A minibinder against an RVT_3 domain-containing protein from Cephalotus follicularis

The starting design is a 79-residue minibinder that lays its first strand along a strand of the target, an RVT_3 domain-containing protein from Cephalotus follicularis, and rests its first helix against a neighbouring target helix. All structures and outcomes here are computed predictions, and none has been tested experimentally.

Target sequence: METIRLWVILVSGSGAGLVLTSPDGWTLEYALRFGFKTTNNEAEWEALIAGLTITKHLEVQKVEASSDSQLVVGMVSGEYKAREYNMATYLAHVQNLKSAFVTPQIGKGMSHRTILQKT

Starting binder sequence: QNYVPYEIYARLTMPDEKGRIVTLPVEMPAIGKDSPENREKHREAGLKVALILLDKSLSIKEKKEKLKKLYEEWKKSLN

Co-folded model of the target and the binder:
């Protein structure tokens, strides 16, 4: 079973990115750099959405997603509530993408998370 | 007026048949007016870039050709 690992990382003060790796040796780096008015939270949400969207379209059997963002991970897990409209919109998009996978769990730090997509 | 709020940089790194590392960088600059429509066009183009890069059926030459066409089409689609 092929496993794609997704890492969401903060690139700079106004940017975030993702790294997708596969066991057959390729790496995709995909970075978003936002303008001065963008918050780190928005960048991290956009990177997570991009990574989940790409992996959904790859139709892989197993995806392990990791994020260092405690806020994003906590909101996705249900530990924190989305109090702002834009955060609720981002969370809704991520939850929709997750529904294409078998019951994933998202933890904090570098803990393994498995998002299994079946199409 | 604000510009589209983000640039996208994508880079595929992979071994070739001799085990040498090959990279394919792509940049999508922050151009176009900041609007919900242009943000979505940017996201859609970025997704297409990633999928072309990851398509194992395409040679490196074919990837470059498709990326060039995609970039020109995306740029024309912005308001």
């Amino acid at each position: 079973m092929e496993t794609i690992r997704l890492w969401v990382i903060l690139v700079s003060g106004s940017g975030a990115g993702l790294v997708l790796t596969s066991p057959d040796g390729w790496t995709l780096e995909y970075a978003l750099r936002f303008g001065f008015k963008t918050t780190n939270n928005e960048a991290e949400w956009e990177a997570l959405i991009a990574g989940l969207t790409i992996t959904k379209h790859l139709e892989v059997q197993k995806v392990e997603a990791s994020s260092d963002s405690q806020l994003v991970v906590g909101m996705v897990s249900g530990e924190y509530k989305a109090r702002e409209y834009n955060m609720a919109t981002y969370l809704a998009h991520v939850q929709n993408l997750k529904s294409a996978f078998v019951t994933p769990q998202i933890g904090k730090g570098m803990s393994h998370r498995t998002i299994l997509q079946k199409t | 007026q604000n510009y589209v709020p983000y640039e996208i940089y994508a880079r595929l790194t992979m071994p070739d048949e001799k085990g040498r590392i090959v990279t394919l960088p792509v940049e999508m600059p922050a151009i176009g007016k900041d609007s919900p429509e242009n943000r979505e066009k940017h996201r859609e183009a970025g997704l297409k870039v990633a999928l072309i890069l990851l398509d194992k059926s395409l040679s490196i030459k074919e990837k470059k050709e498709k990326l060039k066409k995609l970039y020109e089409e995306w740029k024309k689609s912005l308001n």

Binder Pro5, Glu7, Tyr9, Arg11 and Thr13 form backbone hydrogen bonds with target Gly35, Arg33, Ala31, Glu29 and Thr27, respectively. Binder Tyr6, Ile8, Leu12 and Met14 cover a stripe made of target Phe34, Leu32, Tyr30 and Trp26. From the binder helix, Leu47, Ala50, Leu51 and Leu54 meet a largely nonpolar surface that includes target Thr53, Ile54, His57 and Leu58. Salt bridges join binder Arg11, Arg43 and Lys56 to target Glu29, Glu46 and Asp24. Each mutant is compared with the best design so far, called the parent.

The first mutant changes binder Pro15 to Lys, in the first strand, and is predicted to match the parent. The proline only grazes target Gly25, and the lysine finds no lasting partner. Binder Met14 comes away from target Trp26 at no evident cost. The edit is not kept.

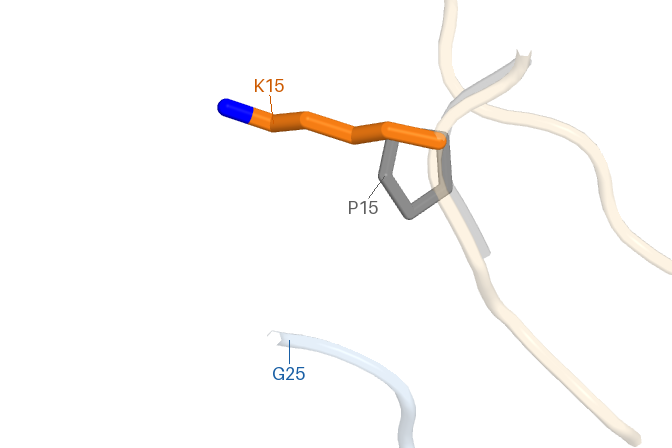
Binder Pro15 to Lys is shown near target Gly25, with the old side chain gray, the new one orange and the target blue. These views use one predicted model apiece and draw its polar contacts as dashes; the text counts only contacts that most of the models share.

Once binder Arg11 is changed to Glu and Leu51 to Pro, predicted binding becomes far weaker. Glu11 keeps the backbone bond to target Glu29, but like charges now face each other where the salt bridge was. In the helix, Pro51 touches target Leu58, whereas the leucine lay against His57. Charge repulsion and a proline-strained helix are both plausible causes, and the pair is discarded.

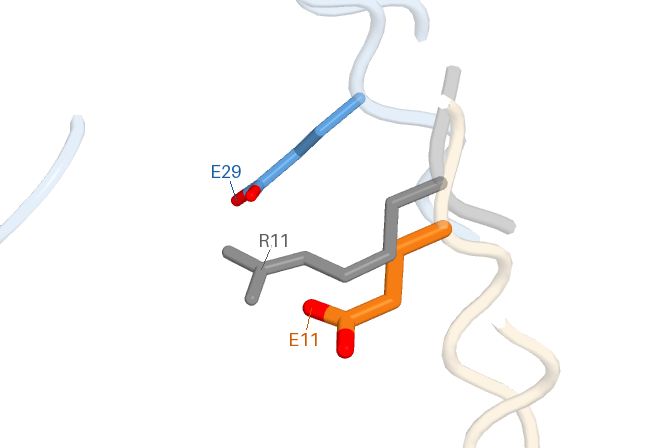
Binder Arg11 to Glu is shown beside target Glu29.

The binder bearing Arg11 to Lys and Pro15 to Lys is predicted to perform like the parent, which stays in place. Lys11 reproduces the backbone bond, packing and salt bridge with target Glu29, while Lys15 again has no stable contact. Either positively charged side chain appears to serve at position 11.

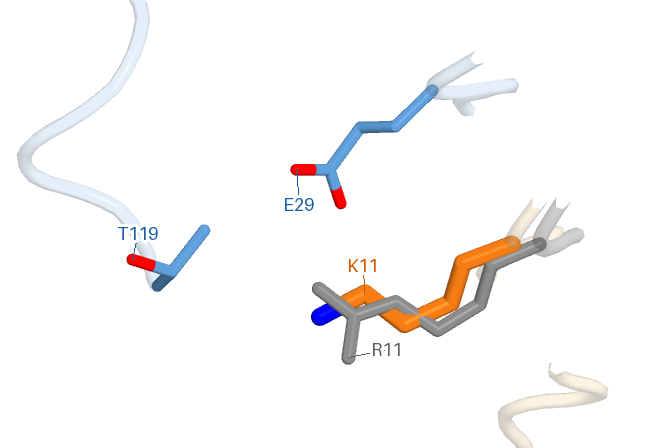
Binder Arg11 to Lys is shown with target Glu29 and Thr119.

Changing Pro5 to Val, early in the binder's first strand, is predicted to enhance affinity greatly. The residue keeps its backbone bond to target Gly35, and the differences lie elsewhere. Binder Tyr9 gains packing against target Leu116, and binder His42 against target Leu32 and Arg33, while binder Tyr6 leaves target Leu32 and binder Ile8 leaves target Tyr30. Valine favors an extended backbone and has the amide hydrogen that proline lacks, so it may let the strand, and the binder with it, settle more comfortably. This mutant becomes the parent.

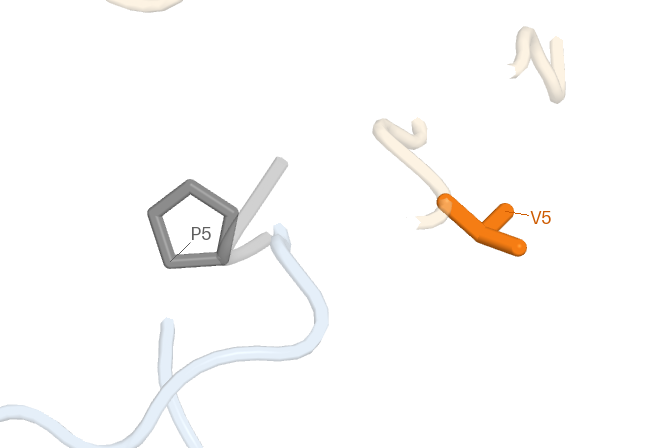
Binder Pro5 to Val is shown with the old binder laid onto the new pose and no target residue close enough to draw.

The mutant combining Glu7 to Leu with Thr13 to Phe, both in the binder's first strand, is expected to bind far more weakly. Phe13 keeps its backbone bond and adds packing against target Thr27 and Glu29. Leu7, however, loses the backbone bond to target Arg33 and touches Tyr30, while binder Ile8 leaves target Leu32 and bonds to the backbone of Ala31. This suggests that the strand pairing has slipped, though neither edit is tested alone. Both are dropped.

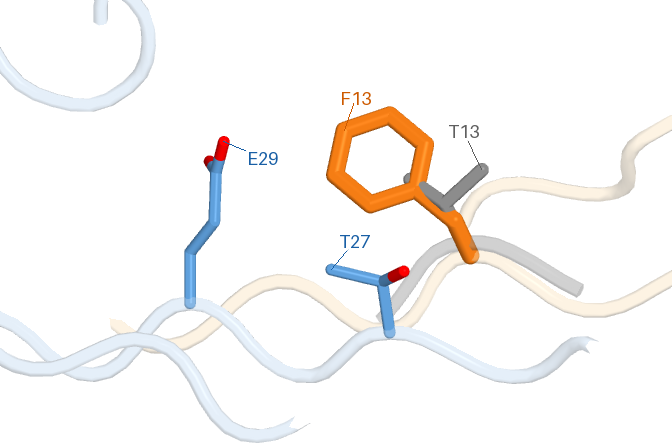
Binder Thr13 to Phe is shown with target Thr27 and Glu29.

With Arg43 to Lys and Ala50 to Ile in the binder helix, the next mutant falls far below the parent in predicted binding and is set aside. Lys43 still touches target Leu32 and pairs with Glu46. Ile50 reaches target Leu28 as well as Tyr30 and Ile54, but the backbones of binder Gly46 and Leu47 lose their hydrogen bonds to target Tyr30, and binder Leu54 loses target Leu28. The larger side chain may prop the helix away from the surface.

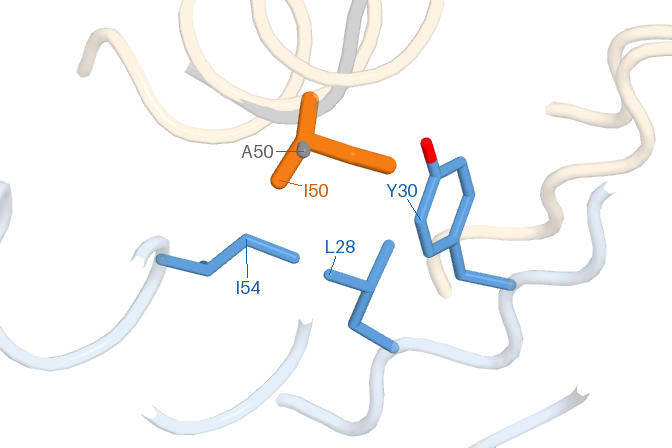
Binder Ala50 to Ile is shown among target Leu28, Tyr30 and Ile54.

Once Thr13 to Leu in the strand and His42 to Tyr in the helix are introduced, the binder is predicted to be neither tighter nor weaker. Leu13 adds packing against target Thr27 and Glu29, and Tyr42 keeps the histidine's contacts while adding a hydrogen bond to the backbone of target Arg33. Binder Leu12 loses target Trp26, which may offset these gains. The parent is unchanged.

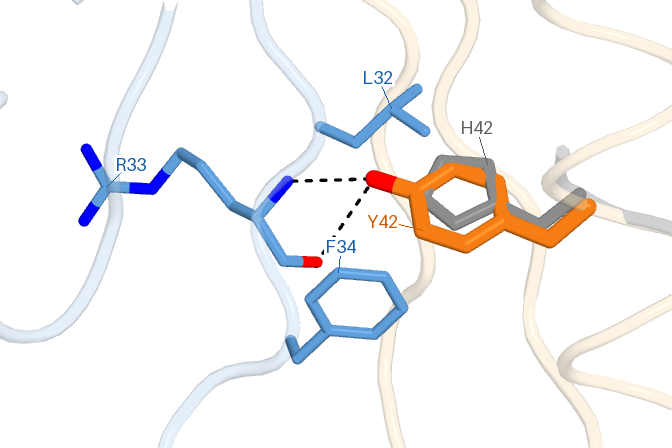
Binder His42 to Tyr is shown with target Leu32, Arg33 and Phe34.

The binder bearing Leu47 to Gly is predicted to underperform the parent by a wide margin and is not kept. The leucine lies against target Thr53 and Ile54, with its backbone bonded to Tyr30, whereas the glycine only brushes this surface. Binder Ala50 also loses target Ile54, and binder Leu54 loses target Trp26. Glycine probably leaves a hollow and loosens the helix, and new contacts along the strand do not compensate.

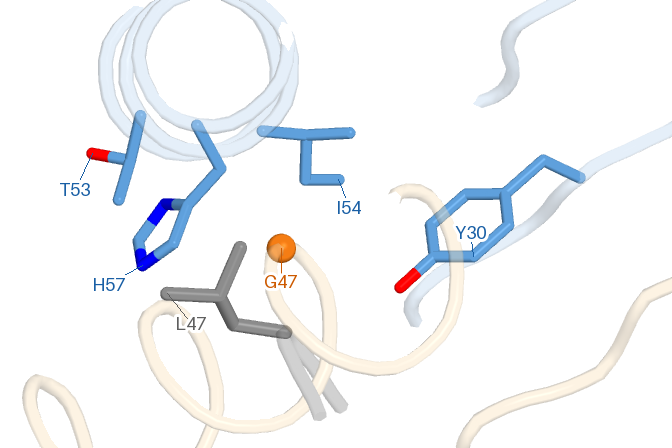
Binder Leu47 to Gly is shown with target Tyr30, Thr53, Ile54 and His57.

Changing binder Ala50 to Val and Lys56 to His is predicted to reduce affinity sharply. Val50 reaches target Leu28, as isoleucine did, and the bond from binder Gly46 to target Tyr30 again disappears, along with the salt bridge from binder Arg43 to target Glu46. In the loop, His56 gives up the salt bridge to target Asp24 and only skims Trp26. Crowding and lost charge pairing could both contribute, and neither edit is retained.

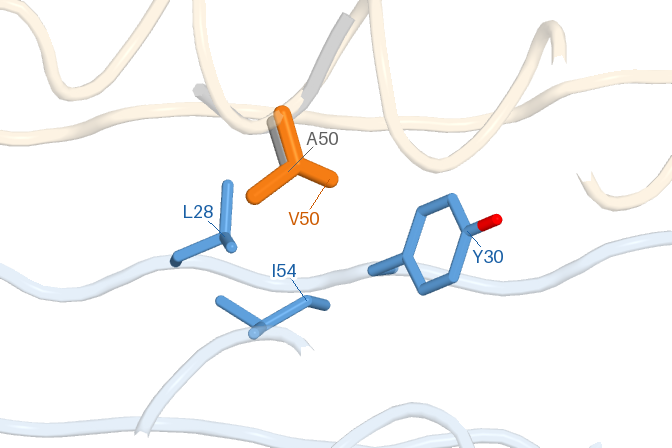
Binder Ala50 to Val is shown with target Leu28, Tyr30 and Ile54.

The mutant with Val5 to Thr and Leu12 to Ile, both in the binder's first strand, is expected to bind more strongly. Thr5 keeps the backbone pairing with target Gly35 and adds a hydrogen bond to that residue's backbone, presumably through its hydroxyl. Ile12 holds target Trp26 and also reaches Leu28, and binder Tyr6 gains target Phe36. Both new residues branch at the beta carbon, which suits a strand, but their shares of the gain cannot be separated. This mutant becomes the parent.

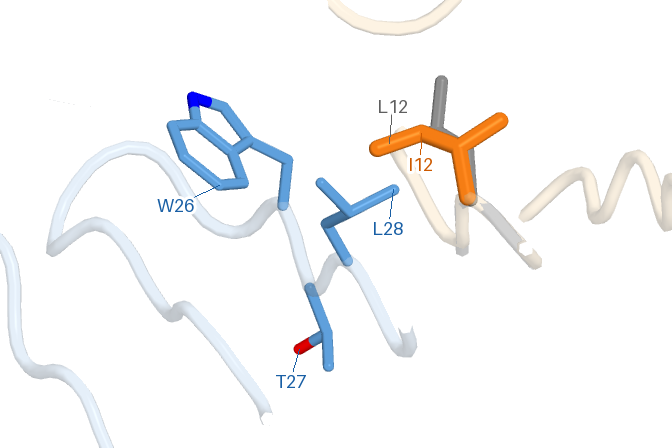
Binder Leu12 to Ile is shown with target Trp26, Thr27 and Leu28.

Binder Arg11 to Lys, now made alone, stands level with the parent in predicted binding. Lysine preserves the backbone bond, packing and salt bridge with target Glu29, which supports the idea that charge matters more here than the shape of the charged group. Arg11 stays.

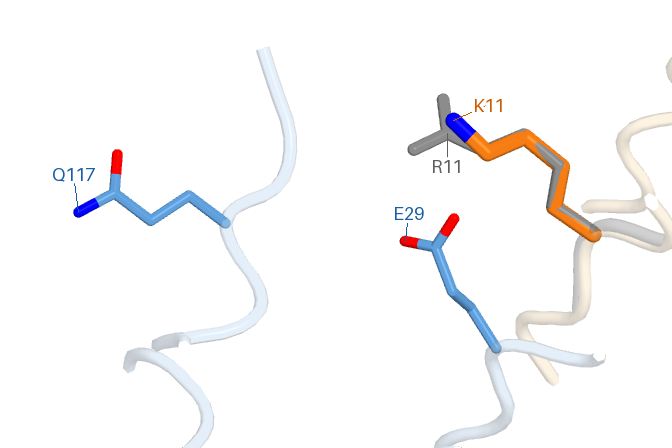
Binder Arg11 to Lys is shown with target Glu29 and Gln117.

Once Lys56 to Arg is introduced in the loop after the binder helix, predicted binding is about the same. Arginine takes over the salt bridge to target Asp24, so this site too seems to accept either basic residue. The parent keeps Lys56.

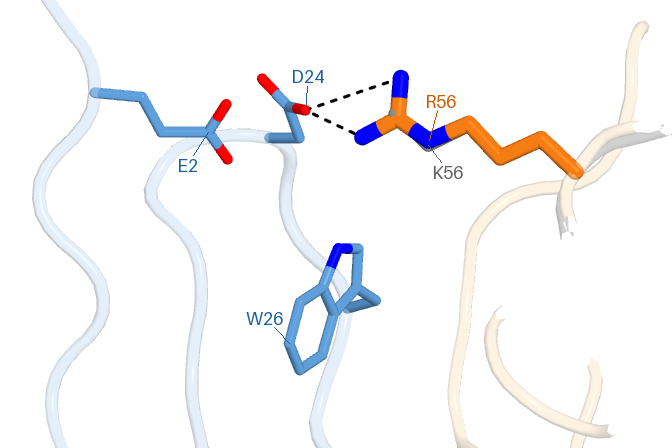
Binder Lys56 to Arg is shown with target Glu2, Asp24 and Trp26.

The binder bearing Ala10 to Tyr, midway along the first strand, is predicted to fare far worse than the parent. The alanine lightly touches target Leu28, Glu29 and Tyr30. The tyrosine presses against Leu28 and Tyr30, but binder Ile8 loses target Leu32, binder Ile12 loses target Trp26, and binder Thr5 loses its added bond to target Gly35. The ring appears too large to fit without disturbing the strand on both sides, and the edit is dropped.

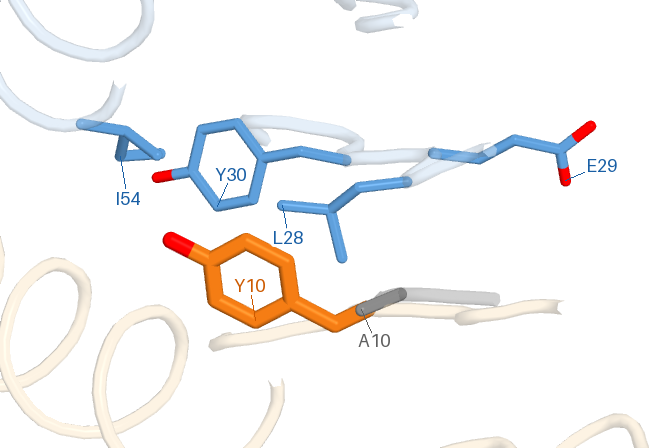
Binder Ala10 to Tyr is shown with target Leu28, Glu29, Tyr30 and Ile54.

Changing Arg39 to Asn, early in the binder helix, is predicted to reduce affinity greatly. The long arginine side chain lies against target Phe36, whereas asparagine makes no lasting contact. Binder Tyr6 shifts from target Phe36 to Phe34, and target Gly35 loses both its packing with binder Val4 and the added bond from binder Thr5. Arg39 may therefore help hold this end of the interface together, and it is retained.

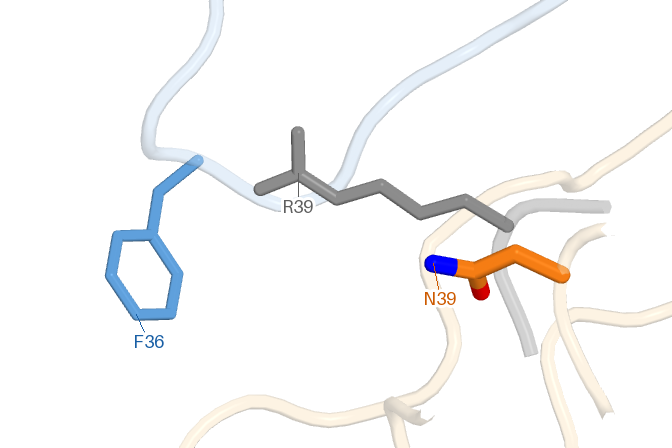
Binder Arg39 to Asn is shown beside target Phe36.

The mutant with Glu27 to Leu in the binder's second strand and Leu47 to Asn in its helix is expected to bind far more weakly and is discarded. Position 27 has no stable target contact before or after. Asn47 loses the leucine's close packing against target Thr53, Ile54 and His57 and the backbone bond to Tyr30. Together with the glycine result, this suggests a need for nonpolar bulk at position 47, although an indirect effect of Leu27 cannot be excluded.

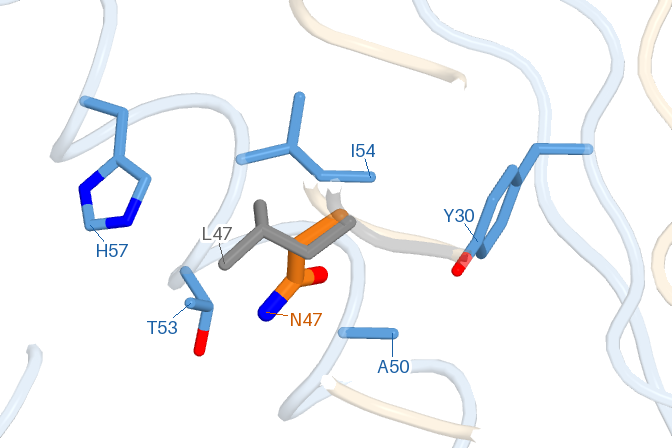
Binder Leu47 to Asn is shown with target Tyr30, Ala50, Thr53, Ile54 and His57.

With Arg43 to Lys and Leu54 to Thr in the binder helix, the mutant stands below the parent in predicted binding. Lys43 again preserves the arginine's contacts. Thr54 still touches target Trp26 and Leu28 but no longer reaches Leu58, and binder Leu53 gains target Leu28 as binder Ile12 loses it. The shorter, more polar threonine is the likelier cause, though it is not tested alone. Neither edit is kept.

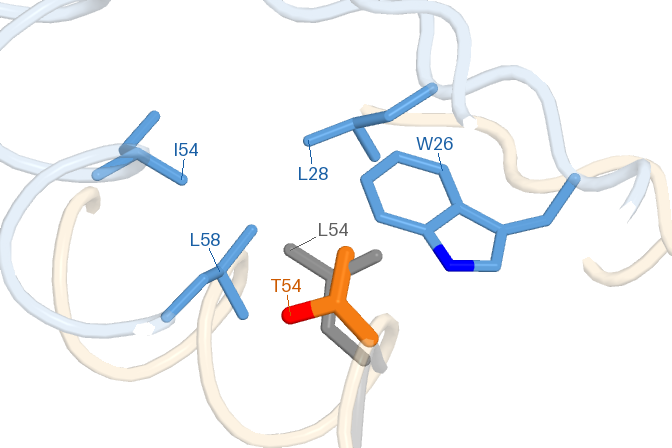
Binder Leu54 to Thr is shown with target Trp26, Leu28, Ile54 and Leu58.

Once Tyr9 to Thr is introduced in the first strand, the binder is predicted to hold the target about as tightly as before. The backbone bond to target Ala31 survives, although the side chain no longer packs there. Binder Glu7 loses its packing against target Arg33, and binder Ala10 gains target Tyr30. The ring seems dispensable, but removing it brings no gain, so Tyr9 stays.

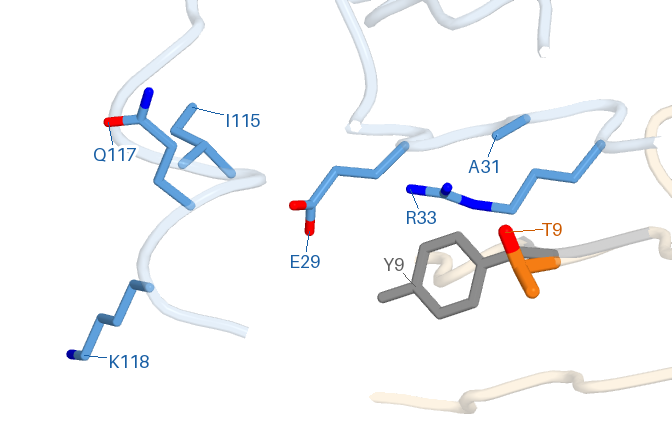
Binder Tyr9 to Thr is shown with target Glu29, Ala31, Arg33, Ile115, Gln117 and Lys118.

The binder bearing Ala50 to Val alone is predicted to fall far short of the parent. Valine adds contact with target Leu28, yet binder Gly46 and Leu47 lose their backbone bonds to target Tyr30, and binder Thr5 loses its added bond to target Gly35. A modest enlargement at this helix position is thus enough to do harm, probably by preventing close approach to Tyr30, as the earlier valine and isoleucine mutants also suggest. Ala50 remains.

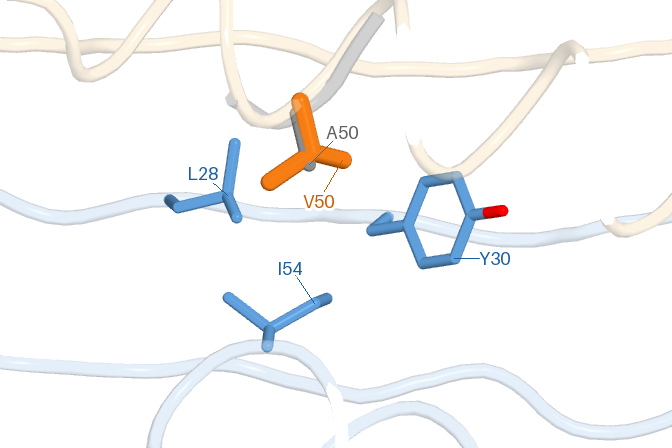
Binder Ala50 to Val is shown among target Leu28, Tyr30 and Ile54.

Changing Asp34 to Met, in the loop before the binder helix, is predicted to reduce affinity greatly. The aspartate rests against target Phe36, but the mutant cannot be placed reliably on the target, so contacts do not explain the loss. The edit is not kept.

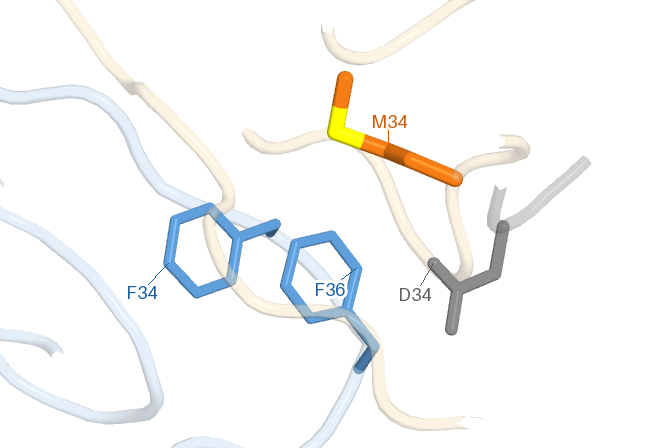
Binder Asp34 to Met is shown near target Phe34 and Phe36, with the mutant laid onto the parent's pose.

The best design overall carries Pro5 to Thr, reached by way of valine, and Leu12 to Ile. Its interface is modelled with confidence, and it is predicted to bind far better than the starting design.

Final binder sequence: QNYVTYEIYARITMPDEKGRIVTLPVEMPAIGKDSPENREKHREAGLKVALILLDKSLSIKEKKEKLKKLYEEWKKSLN

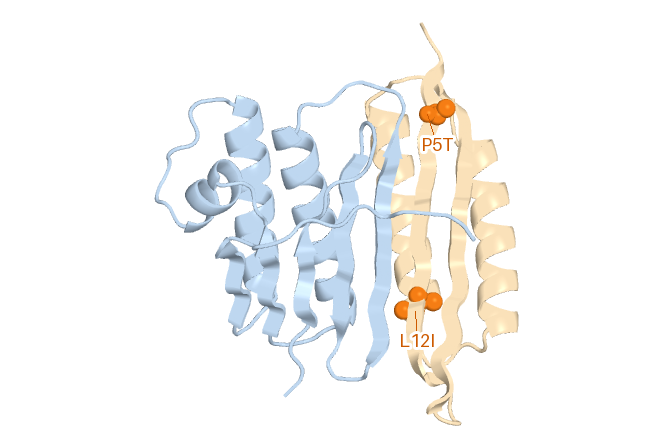
The final complex is shown with the target pale blue, the binder pale orange and the side chains that differ from the start as orange spheres.

The predictions favor a binder whose first strand pairs without interruption along target Thr27 to Gly35. In that strand they favor valine or threonine over proline at position 5, a small residue at 10, and a positive charge at 11 opposite target Glu29. Nonpolar side chains at binder positions 8 and 12 cover target Leu32, Trp26 and Leu28, with Thr5 and Ile12 together doing best. Binder positions 9, 13, 15 and 42 accept at least some changes without gain.

Beyond the strand, the predictions favor leucine at binder positions 47 and 54 and alanine at 50, where the helix approaches target Tyr30. They also favor keeping binder Asp34 and Arg39 against target Phe36, and the best design retains basic residues at 43 and 56 opposite target Glu46 and Asp24. The changes to avoid in the binder are added bulk at 10 or 50, a small or polar residue at 47, asparagine at 39 and methionine at 34. On the less direct evidence of paired edits, so are an acid at 11, proline at 51 and changes that shift the strand pairing.